The target is a COX assembly mitochondrial protein from Ustilaginaceae.

Target sequence: MSSSTSDSTRPQRILSNREEDTLMKQQKAKALKQCRAQMQDFVECSKTRTISMLWSCRDQKHALRDCLRTYTSEEAMEREKQTFLQQPRDSDSRHV

Starting nanobody, numbered sequentially along the chain: EVQLVESGGGLVQAGGSLRLSCVASGISSFTVGMAWYRQPPGNERDWVATILLDRPKYADSVKGRFTVSRDNAKNTLYLQMNSLEPEDTATYYCWDNLDDIWGQGTLVTVSS

The two are predicted to dock like this:
Amino acid sequence: MSSSTSDSTRPQRILSNREEDTLMKQQKAKALKQCRAQMQDFVECSKTRTISMLWSCRDQKHALRDCLRTYTSEEAMEREKQTFLQQPRDSDSRHV
Amino acid sequence: EVQLVESGGGLVQAGGSLRLSCVASGISSFTVGMAWYRQPPGNERDWVATILLDRPKYADSVKGRFTVSRDNAKNTLYLQMNSLEPEDTATYYCWDNLDDIWGQGTLVTVSS
Repeated sequence: MSSSTSDSTRPQRILSNREEDTLMKQQKAKALKQCRAQMQDFVECSKTRTISMLWSCRDQKHALRDCLRTYTSEEAMEREKQTFLQQPRDSDSRHV
Repeated sequence: EVQLVESGGGLVQAGGSLRLSCVASGISSFTVGMAWYRQPPGNERDWVATILLDRPKYADSVKGRFTVSRDNAKNTLYLQMNSLEPEDTATYYCWDNLDDIWGQGTLVTVSS
């Protein structure tokens, strides 16, 4: 077990705008993948309804929105930023 | 924060065409379900068209004349309006079903 959570040789840095954009796109893609069931429920509910009747799918809409927010909320994004900052600086993942 | 910004409105003669755009921005701007509404002068806001994922639906008054589409890469919703009639004069609003957010509107005026 390791209780060492600090690295005094690594200064705290912030993500660049490009890095933040990349992370957000990754989290949106993850959200859509993880929330597939909620997406299907919302789509199925909405297939046979006019726009005036879409309020009847509000529970499915709220479940989808809540699921997507699990991965894209401010708290979720902050956790992912911290995980990203802990990764090694080897950005070249091309190899044979 | 999600924002919707409409553009493309203007003055056009009857029989003409316009293409409206609605750009969604913000951290939670998923373009799952979006719609166009319009508010004619002095009247209530009326539904025009909806797109849920890839499935468009239209009000009867615009079927065959209007086409809703989207470009997910640009988070943009479009409304292609052809064969415009004076009755189509209205402020057109974009609406995001998921976050229940409205745009500011873009005015379309169709002259006879």

All structures and binding effects here are computed predictions, not measurements, and they may be mistaken.

## Round 1: S28G/V32I

Problem: Is binding lost with S28G/V32I?

Solution: No, a gain is predicted, and the variant becomes the incumbent, the best design so far. In CDR1, Ile32 keeps valine's contacts with target Met39 and Phe42 and also reaches Leu64, so its extra carbon may fill this hydrophobic patch better. Binder position 28 makes no lasting contact as serine or glycine, though neighboring Ile27 adds target Lys28, Thr72 and Met77. Neither swap can be credited alone.

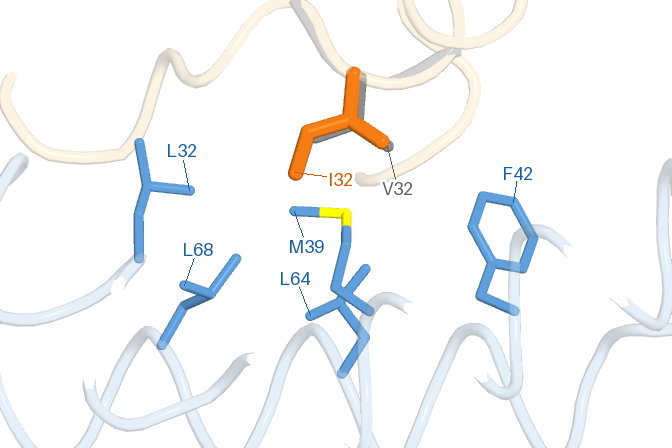
V32I near target Met39, Phe42 and Leu64, with the old side chain gray, the new one orange and target residues blue. Here and below, any dashes link polar atoms that lie close in one sampled model; the discussion ignores those that don't recur across predictions.

## Round 2: F30I/K57R

Problem: Would the F30I/K57R variant outcompete the incumbent for the target?

Solution: No, it is predicted to lose. In the incumbent, Phe30 of CDR1 lies against target Lys28, Ala31, Leu32, Leu68 and Thr72, while Lys57 of CDR2 hydrogen-bonds to the backbone of target Arg49. The variant cannot be placed reliably, so there are no new contacts to explain the decline.

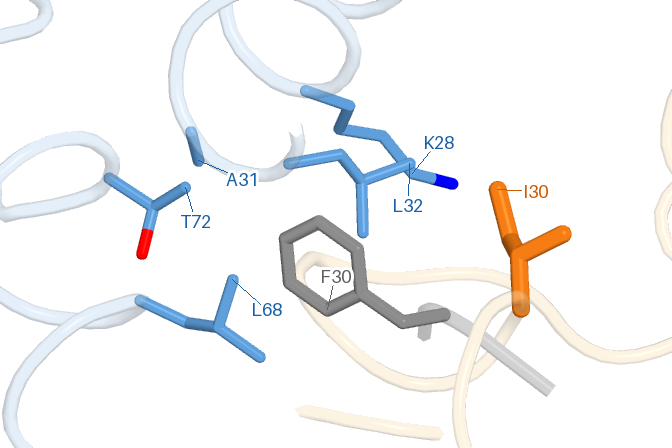
F30I, laid onto the earlier design's pose, beside target Lys28, Leu32, Leu68 and Thr72.

## Round 3: I27V/F30W

Problem: Is the I27V/F30W variant worth pursuing for binding?

Solution: No, it is expected to bind worse. Val27 gives up isoleucine's contacts with target Met24, Lys28, Thr72 and Met77 and only grazes Glu74. Trp30 keeps target Lys28 and Thr72 but loses Ala31, Leu32 and Leu68, and the binder shifts. Valine may be too short, tryptophan too bulky, or both.

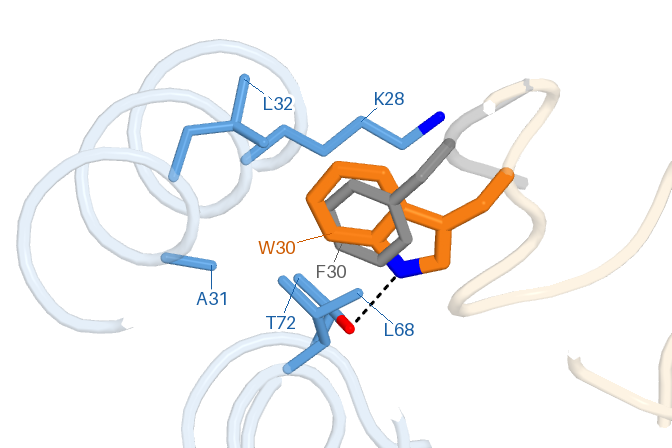
F30W among target Lys28, Ala31, Leu32, Leu68 and Thr72.

## Round 4: K57N/L98P

Problem: Is K57N/L98P likely to make the binder stickier toward the target?

Solution: No, it is predicted to be less sticky. The swaps remove the lysine that bonds to target Arg49's backbone and the CDR3 leucine that rests on target Leu64 and Arg65. Asparagine has less reach and proline constrains a loop, but without a dependable pose either explanation is a guess.

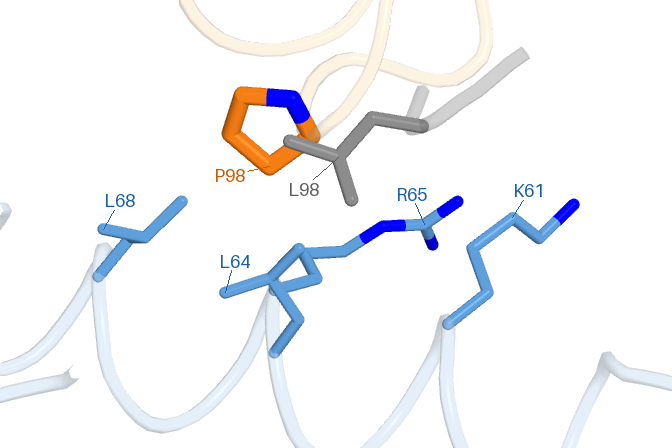
L98P near target Lys61, Leu64, Arg65 and Leu68.

## Round 5: R55M/D99E

Problem: What's the effect of R55M/D99E on binding to the target?

Solution: Positive, by prediction, and both swaps carry forward. Arg55 in CDR2 puts a positive charge beside target Lys47, whereas Met55 touches that lysine with a neutral side chain. In CDR3, Glu99 preserves aspartate's salt bridge to target Arg69. Relief of charge repulsion is a plausible reason for the gain, though the swaps arrive together.

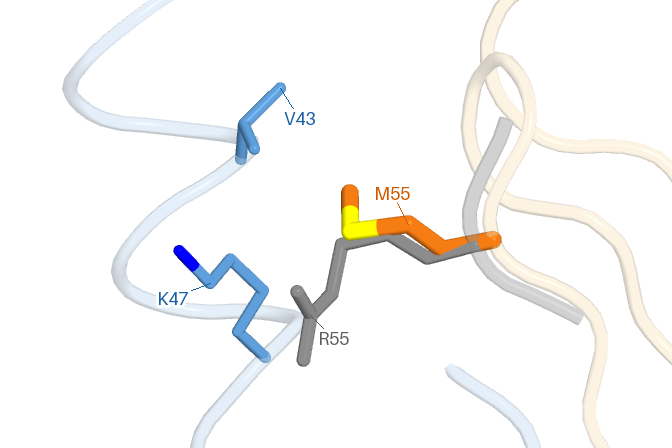
R55M beside target Val43 and Lys47.

## Round 6: K57R

Problem: Is the K57R variant a stronger binder than the incumbent?

Solution: No, it is modelled as about equivalent, so Lys57 stays. In this incumbent the lysine only brushes target Lys47, Arg49 and Thr50. Arginine hydrogen-bonds to the backbone of Lys47 and Arg49 and leans on Lys47, yet these contacts bring no evident benefit. Either long, basic side chain seems acceptable.

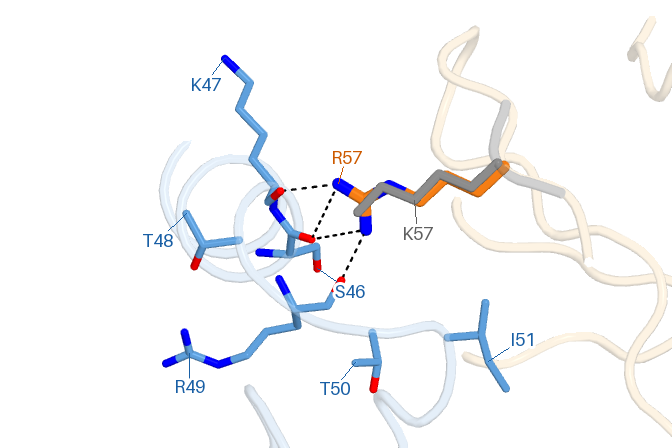
K57R alongside target Lys47, Arg49 and Thr50.

## Round 7: G33H

Problem: Is binding lost with G33H?

Solution: No, it is predicted to improve, and His33 joins the incumbent. Gly33 in CDR1 makes no stable contact, while histidine sets its ring against target Phe42 and Leu54, probably filling space that glycine leaves empty. Elsewhere, binder Leu98 trades target Arg65 for Lys61, and Met55 parts from target Lys47. With only one swap, the gain belongs to G33H.

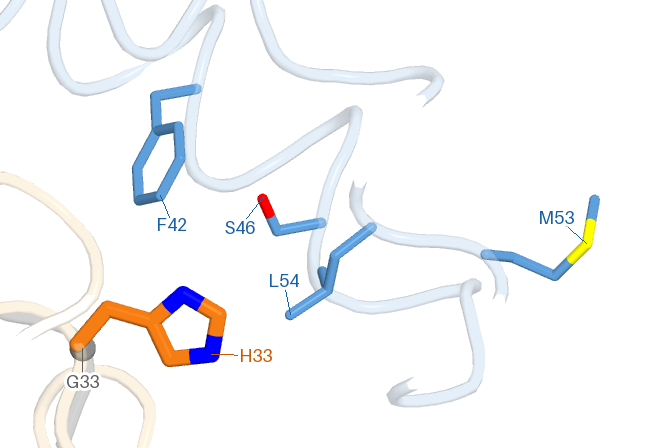
G33H near target Phe42, Ser46, Met53 and Leu54.

## Round 8: W95V/L98D

Problem: Would the W95V/L98D variant outcompete the incumbent for the target?

Solution: No, it is expected to lose by a wide margin. In CDR3, Trp95 lightly touches target Ile51, while valine finds no lasting partner. Leu98 nestles against target Phe42, Lys61 and Leu64, but aspartate merely skims Arg65. The binder shifts, pulling Ile32 off target Phe42 and His33 off target Leu54. A charge probably suits this largely hydrophobic spot poorly, although losing the tryptophan may matter too.

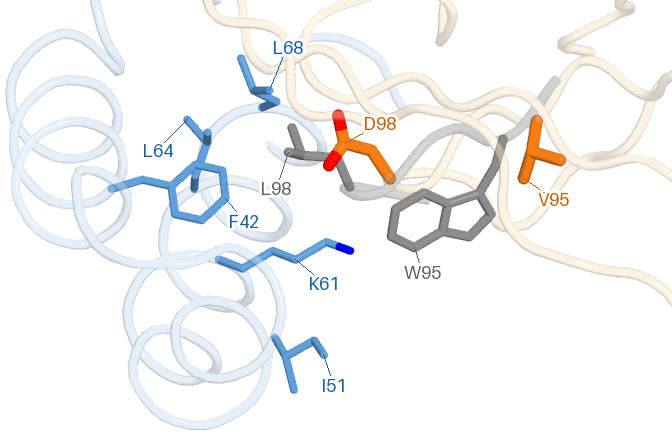
L98D and W95V with target Phe42, Ile51, Lys61 and Leu64.

## Round 9: F30M/L98E

Problem: Is the F30M/L98E variant worth pursuing for binding?

Solution: No, its predicted binding is far worse. The binder adopts a different pose, in which Met30 has only glancing contact with target Met24, Lys28 and Thr72 in place of phenylalanine's broad packing. Glu98 leaves target Phe42, Lys61 and Leu64 to lie against Arg65 and hydrogen-bond through its backbone to Arg69. Replacing Leu98 again looks costly, but Met30 could share the blame.

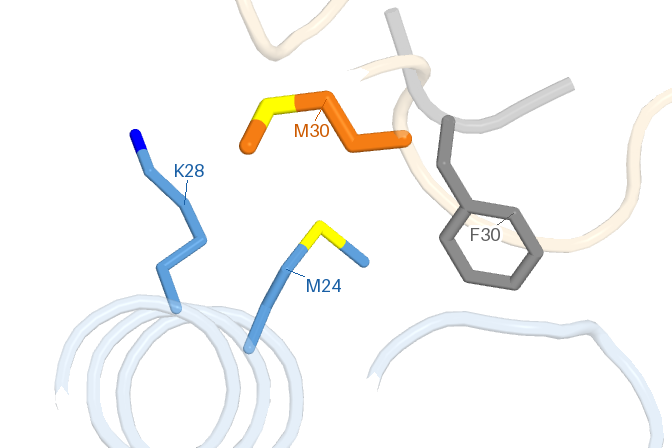
F30M near target Met24 and Lys28, with the old binder laid onto the new pose.

## Round 10: I27Y/S29V

Problem: Is I27Y/S29V likely to make the binder stickier toward the target?

Solution: Yes, it is predicted to be stickier, and it becomes the incumbent. Tyr27 keeps target Met24 and Met77 while exchanging Lys28 and Thr72 for Ser73 and Glu74. Val29 retains serine's hydrogen bond to target Lys28, which uses the binder's backbone. Binder Gly28 gains a backbone-to-backbone bond with target Thr72, though Leu98 loses target Lys61. Together the swaps may seat CDR1 better, with tyrosine suiting a partly polar surface.

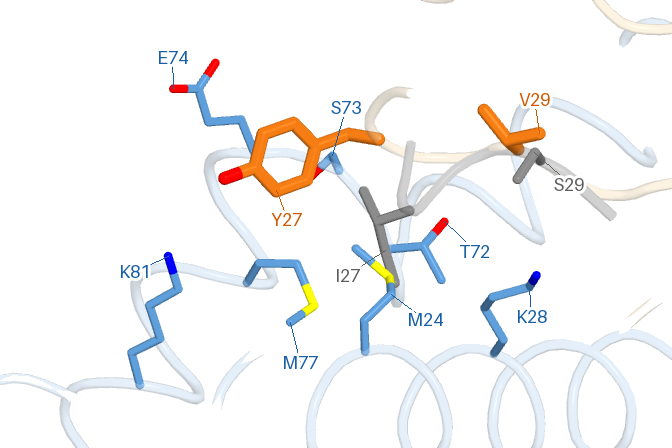
I27Y and S29V near target Met24, Lys28, Thr72, Ser73, Glu74 and Met77.

## Round 11: E99D

Problem: What's the effect of E99D on binding to the target?

Solution: Neutral, as computed, so Glu99 remains. Both acids form the salt bridge to target Arg69, which suggests that side-chain length matters little here. It also points toward R55M as the useful swap in round 5, although the surrounding design has since changed.

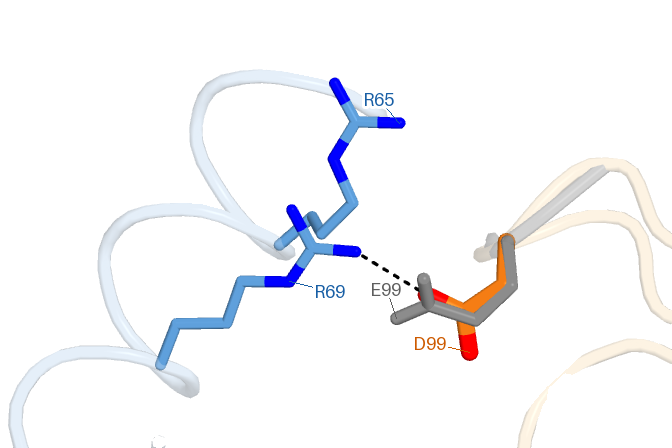
E99D beside target Arg65 and Arg69.

## Round 12: V29Y/D100E

Problem: Is the V29Y/D100E variant a stronger binder than the incumbent?

Solution: No, it is predicted to be much weaker. Tyr29 settles against target Leu68 and Thr72 but loses valine's backbone bond to target Lys28, and binder Tyr27 comes away from target Met24, Glu74 and Met77. In CDR3, Glu100 turns aspartate's faint contact with target Lys61 into a salt bridge. The bulky Tyr29 may unseat CDR1 at a cost that bridge cannot repay, though neither swap is tested alone.

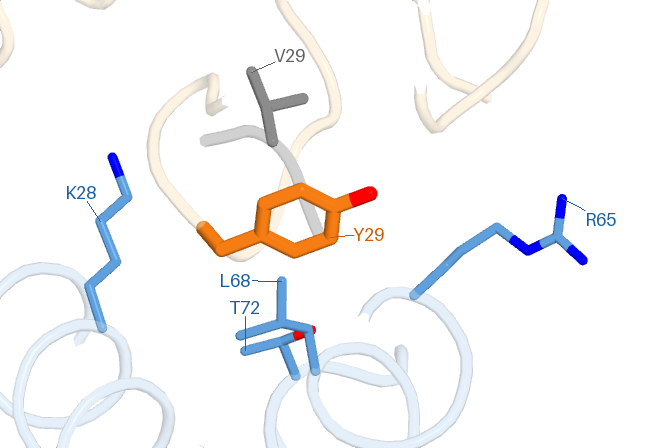
V29Y near target Lys28, Arg65, Leu68 and Thr72.

## Round 13: K57I/E99S

Problem: Is binding lost with K57I/E99S?

Solution: Yes, modelled binding declines. In the incumbent, Lys57 hydrogen-bonds to the backbone of target Lys47 and Arg49, and Glu99 pairs with target Arg69. Isoleucine's side chain cannot donate hydrogen bonds, serine has no charge, and neither holds a contact. Binder Met55 regains target Lys47, apparently too little to compensate. Either polar loss could be responsible.

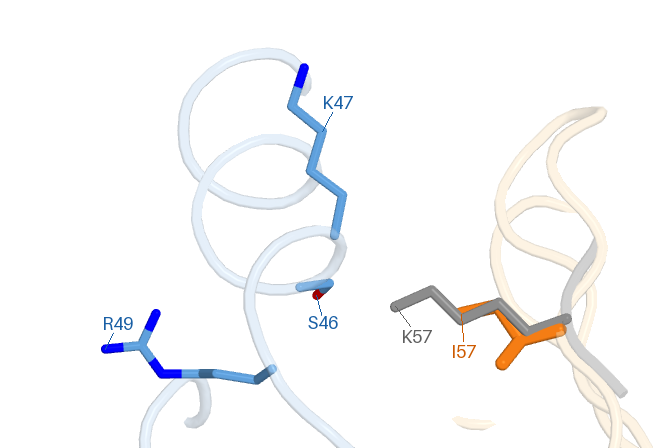
K57I beside target Ser46, Lys47 and Arg49.

## Round 14: F30Y/T50V

Problem: Would the F30Y/T50V variant outcompete the incumbent for the target?

Solution: Plausibly not; they are predicted to be evenly matched, and the incumbent stays. Tyr30 keeps phenylalanine's contacts except target Ala31 and adds a hydrogen bond to target Thr72. In CDR2, Val50 sits more firmly on target Ile51 than threonine does, while binder Leu98 loses target Leu64. Small gains and losses may cancel.

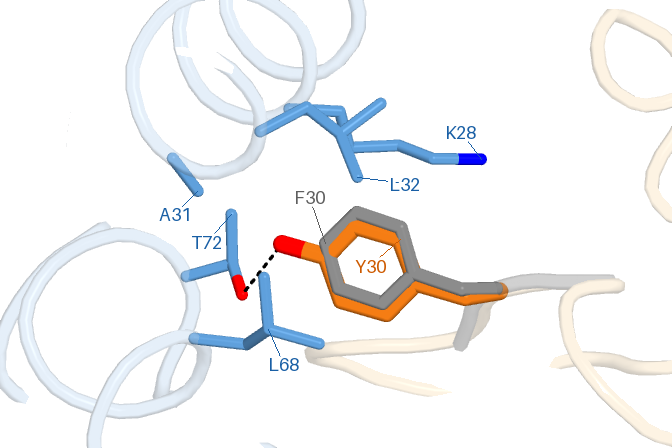
F30Y among target Lys28, Ala31, Leu32, Leu68 and Thr72.

## Round 15: L53F

Problem: Is the L53F variant worth pursuing for binding?

Solution: No, it is expected to bind worse. Leu53 in CDR2 rests on target Val43, and phenylalanine reaches Met39 as well. However, binder Ile32 loses target Met39 and Phe42, and binder Gly28 loses its bond to target Thr72. The larger ring appears to crowd CDR1 out of contacts worth more than its own.

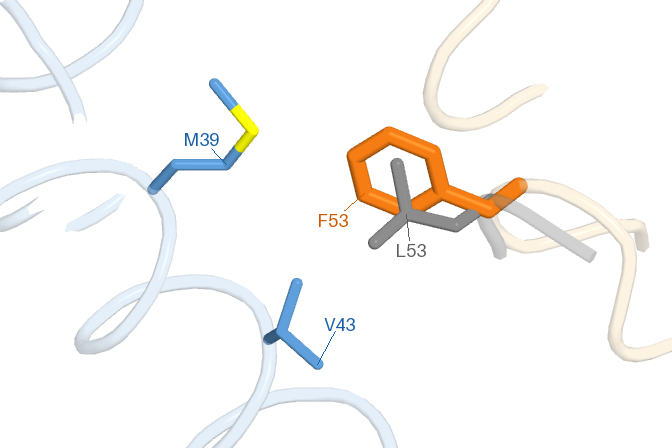
L53F beside target Met39 and Val43.

## Round 16: F30I

Problem: Is F30I likely to make the binder stickier toward the target?

Solution: No, predicted binding is about unchanged, and Phe30 stays. Isoleucine keeps target Lys28 and Leu68 but gives up Ala31, Leu32 and Thr72. Framework Asn75 loses its hydrogen bond to target Lys28, while binder Leu98 regains target Lys61. The ring is evidently dispensable in this design. Since K57R is also neutral alone, round 2's decline may reflect the pairing or the earlier design.

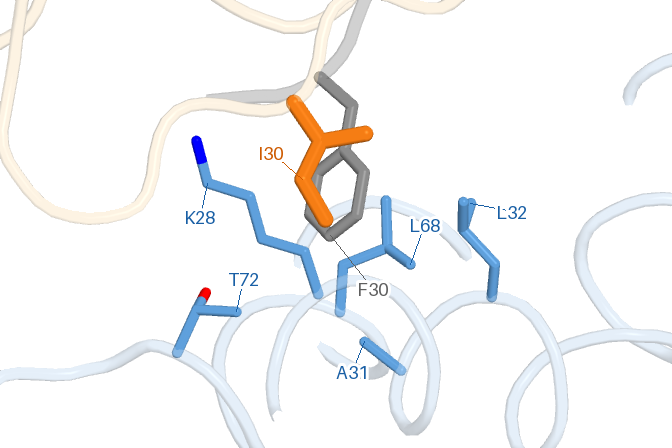
F30I near target Lys28, Ala31, Leu32, Leu68 and Thr72.

## What the predictions favor

The best design overall is the round 10 variant, carrying I27Y/S28G/S29V/V32I/G33H/R55M/D99E. It is predicted to bind far better than the start, with a confidently modelled interface.

Final sequence: EVQLVESGGGLVQAGGSLRLSCVASGYGVFTIHMAWYRQPPGNERDWVATILLDMPKYADSVKGRFTVSRDNAKNTLYLQMNSLEPEDTATYYCWDNLEDIWGQGTLVTVSS

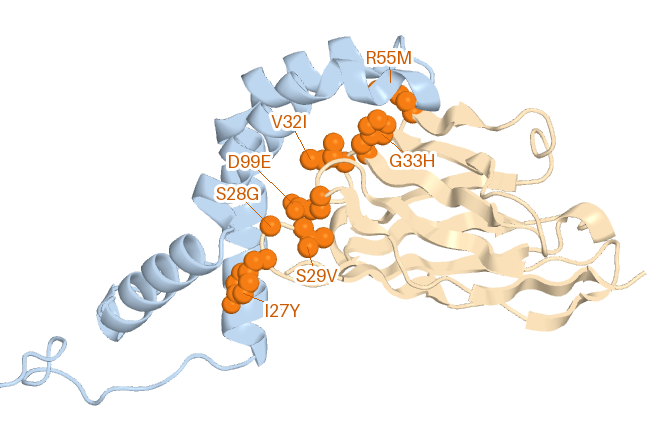
The whole final complex, with the target pale blue, the binder pale orange and side chains that differ from the start as orange spheres.

The predictions favor a binder that covers the hydrophobic faces of this target's helices. Target Phe42 is central, met by binder Ile32, His33, Leu52 and Leu98. That patch appears to want aliphatic side chains at 32 and 98 and a space-filling residue such as histidine at 33. Nearby, binder Leu53 covers target Val43, Trp47 covers Ile51 and Trp95 covers Leu54.

The rest of CDR1 does best with Tyr27 against target Met24 and Met77, and with compact residues at 28 and 29 whose backbones bond to target Thr72 and Lys28. Binder position 30 accepts phenylalanine or isoleucine against target Lys28 and Leu68, and apparently tyrosine too.

Among polar contacts, the models favor lysine or arginine at 57 for the target backbone at Lys47 and Arg49, and either acid at 99 for target Arg69. A neutral residue seems preferable at 55, near target Lys47.

The clearest thing to avoid is phenylalanine at 53. On the evidence of paired swaps, the predictions also discourage acids or proline at 98, tyrosine at 29, valine at 27 or 95, tryptophan or methionine at 30, and stripping the charges from 57 and 99 together. A new contact seems to help most when the neighboring loops keep their hold on the target.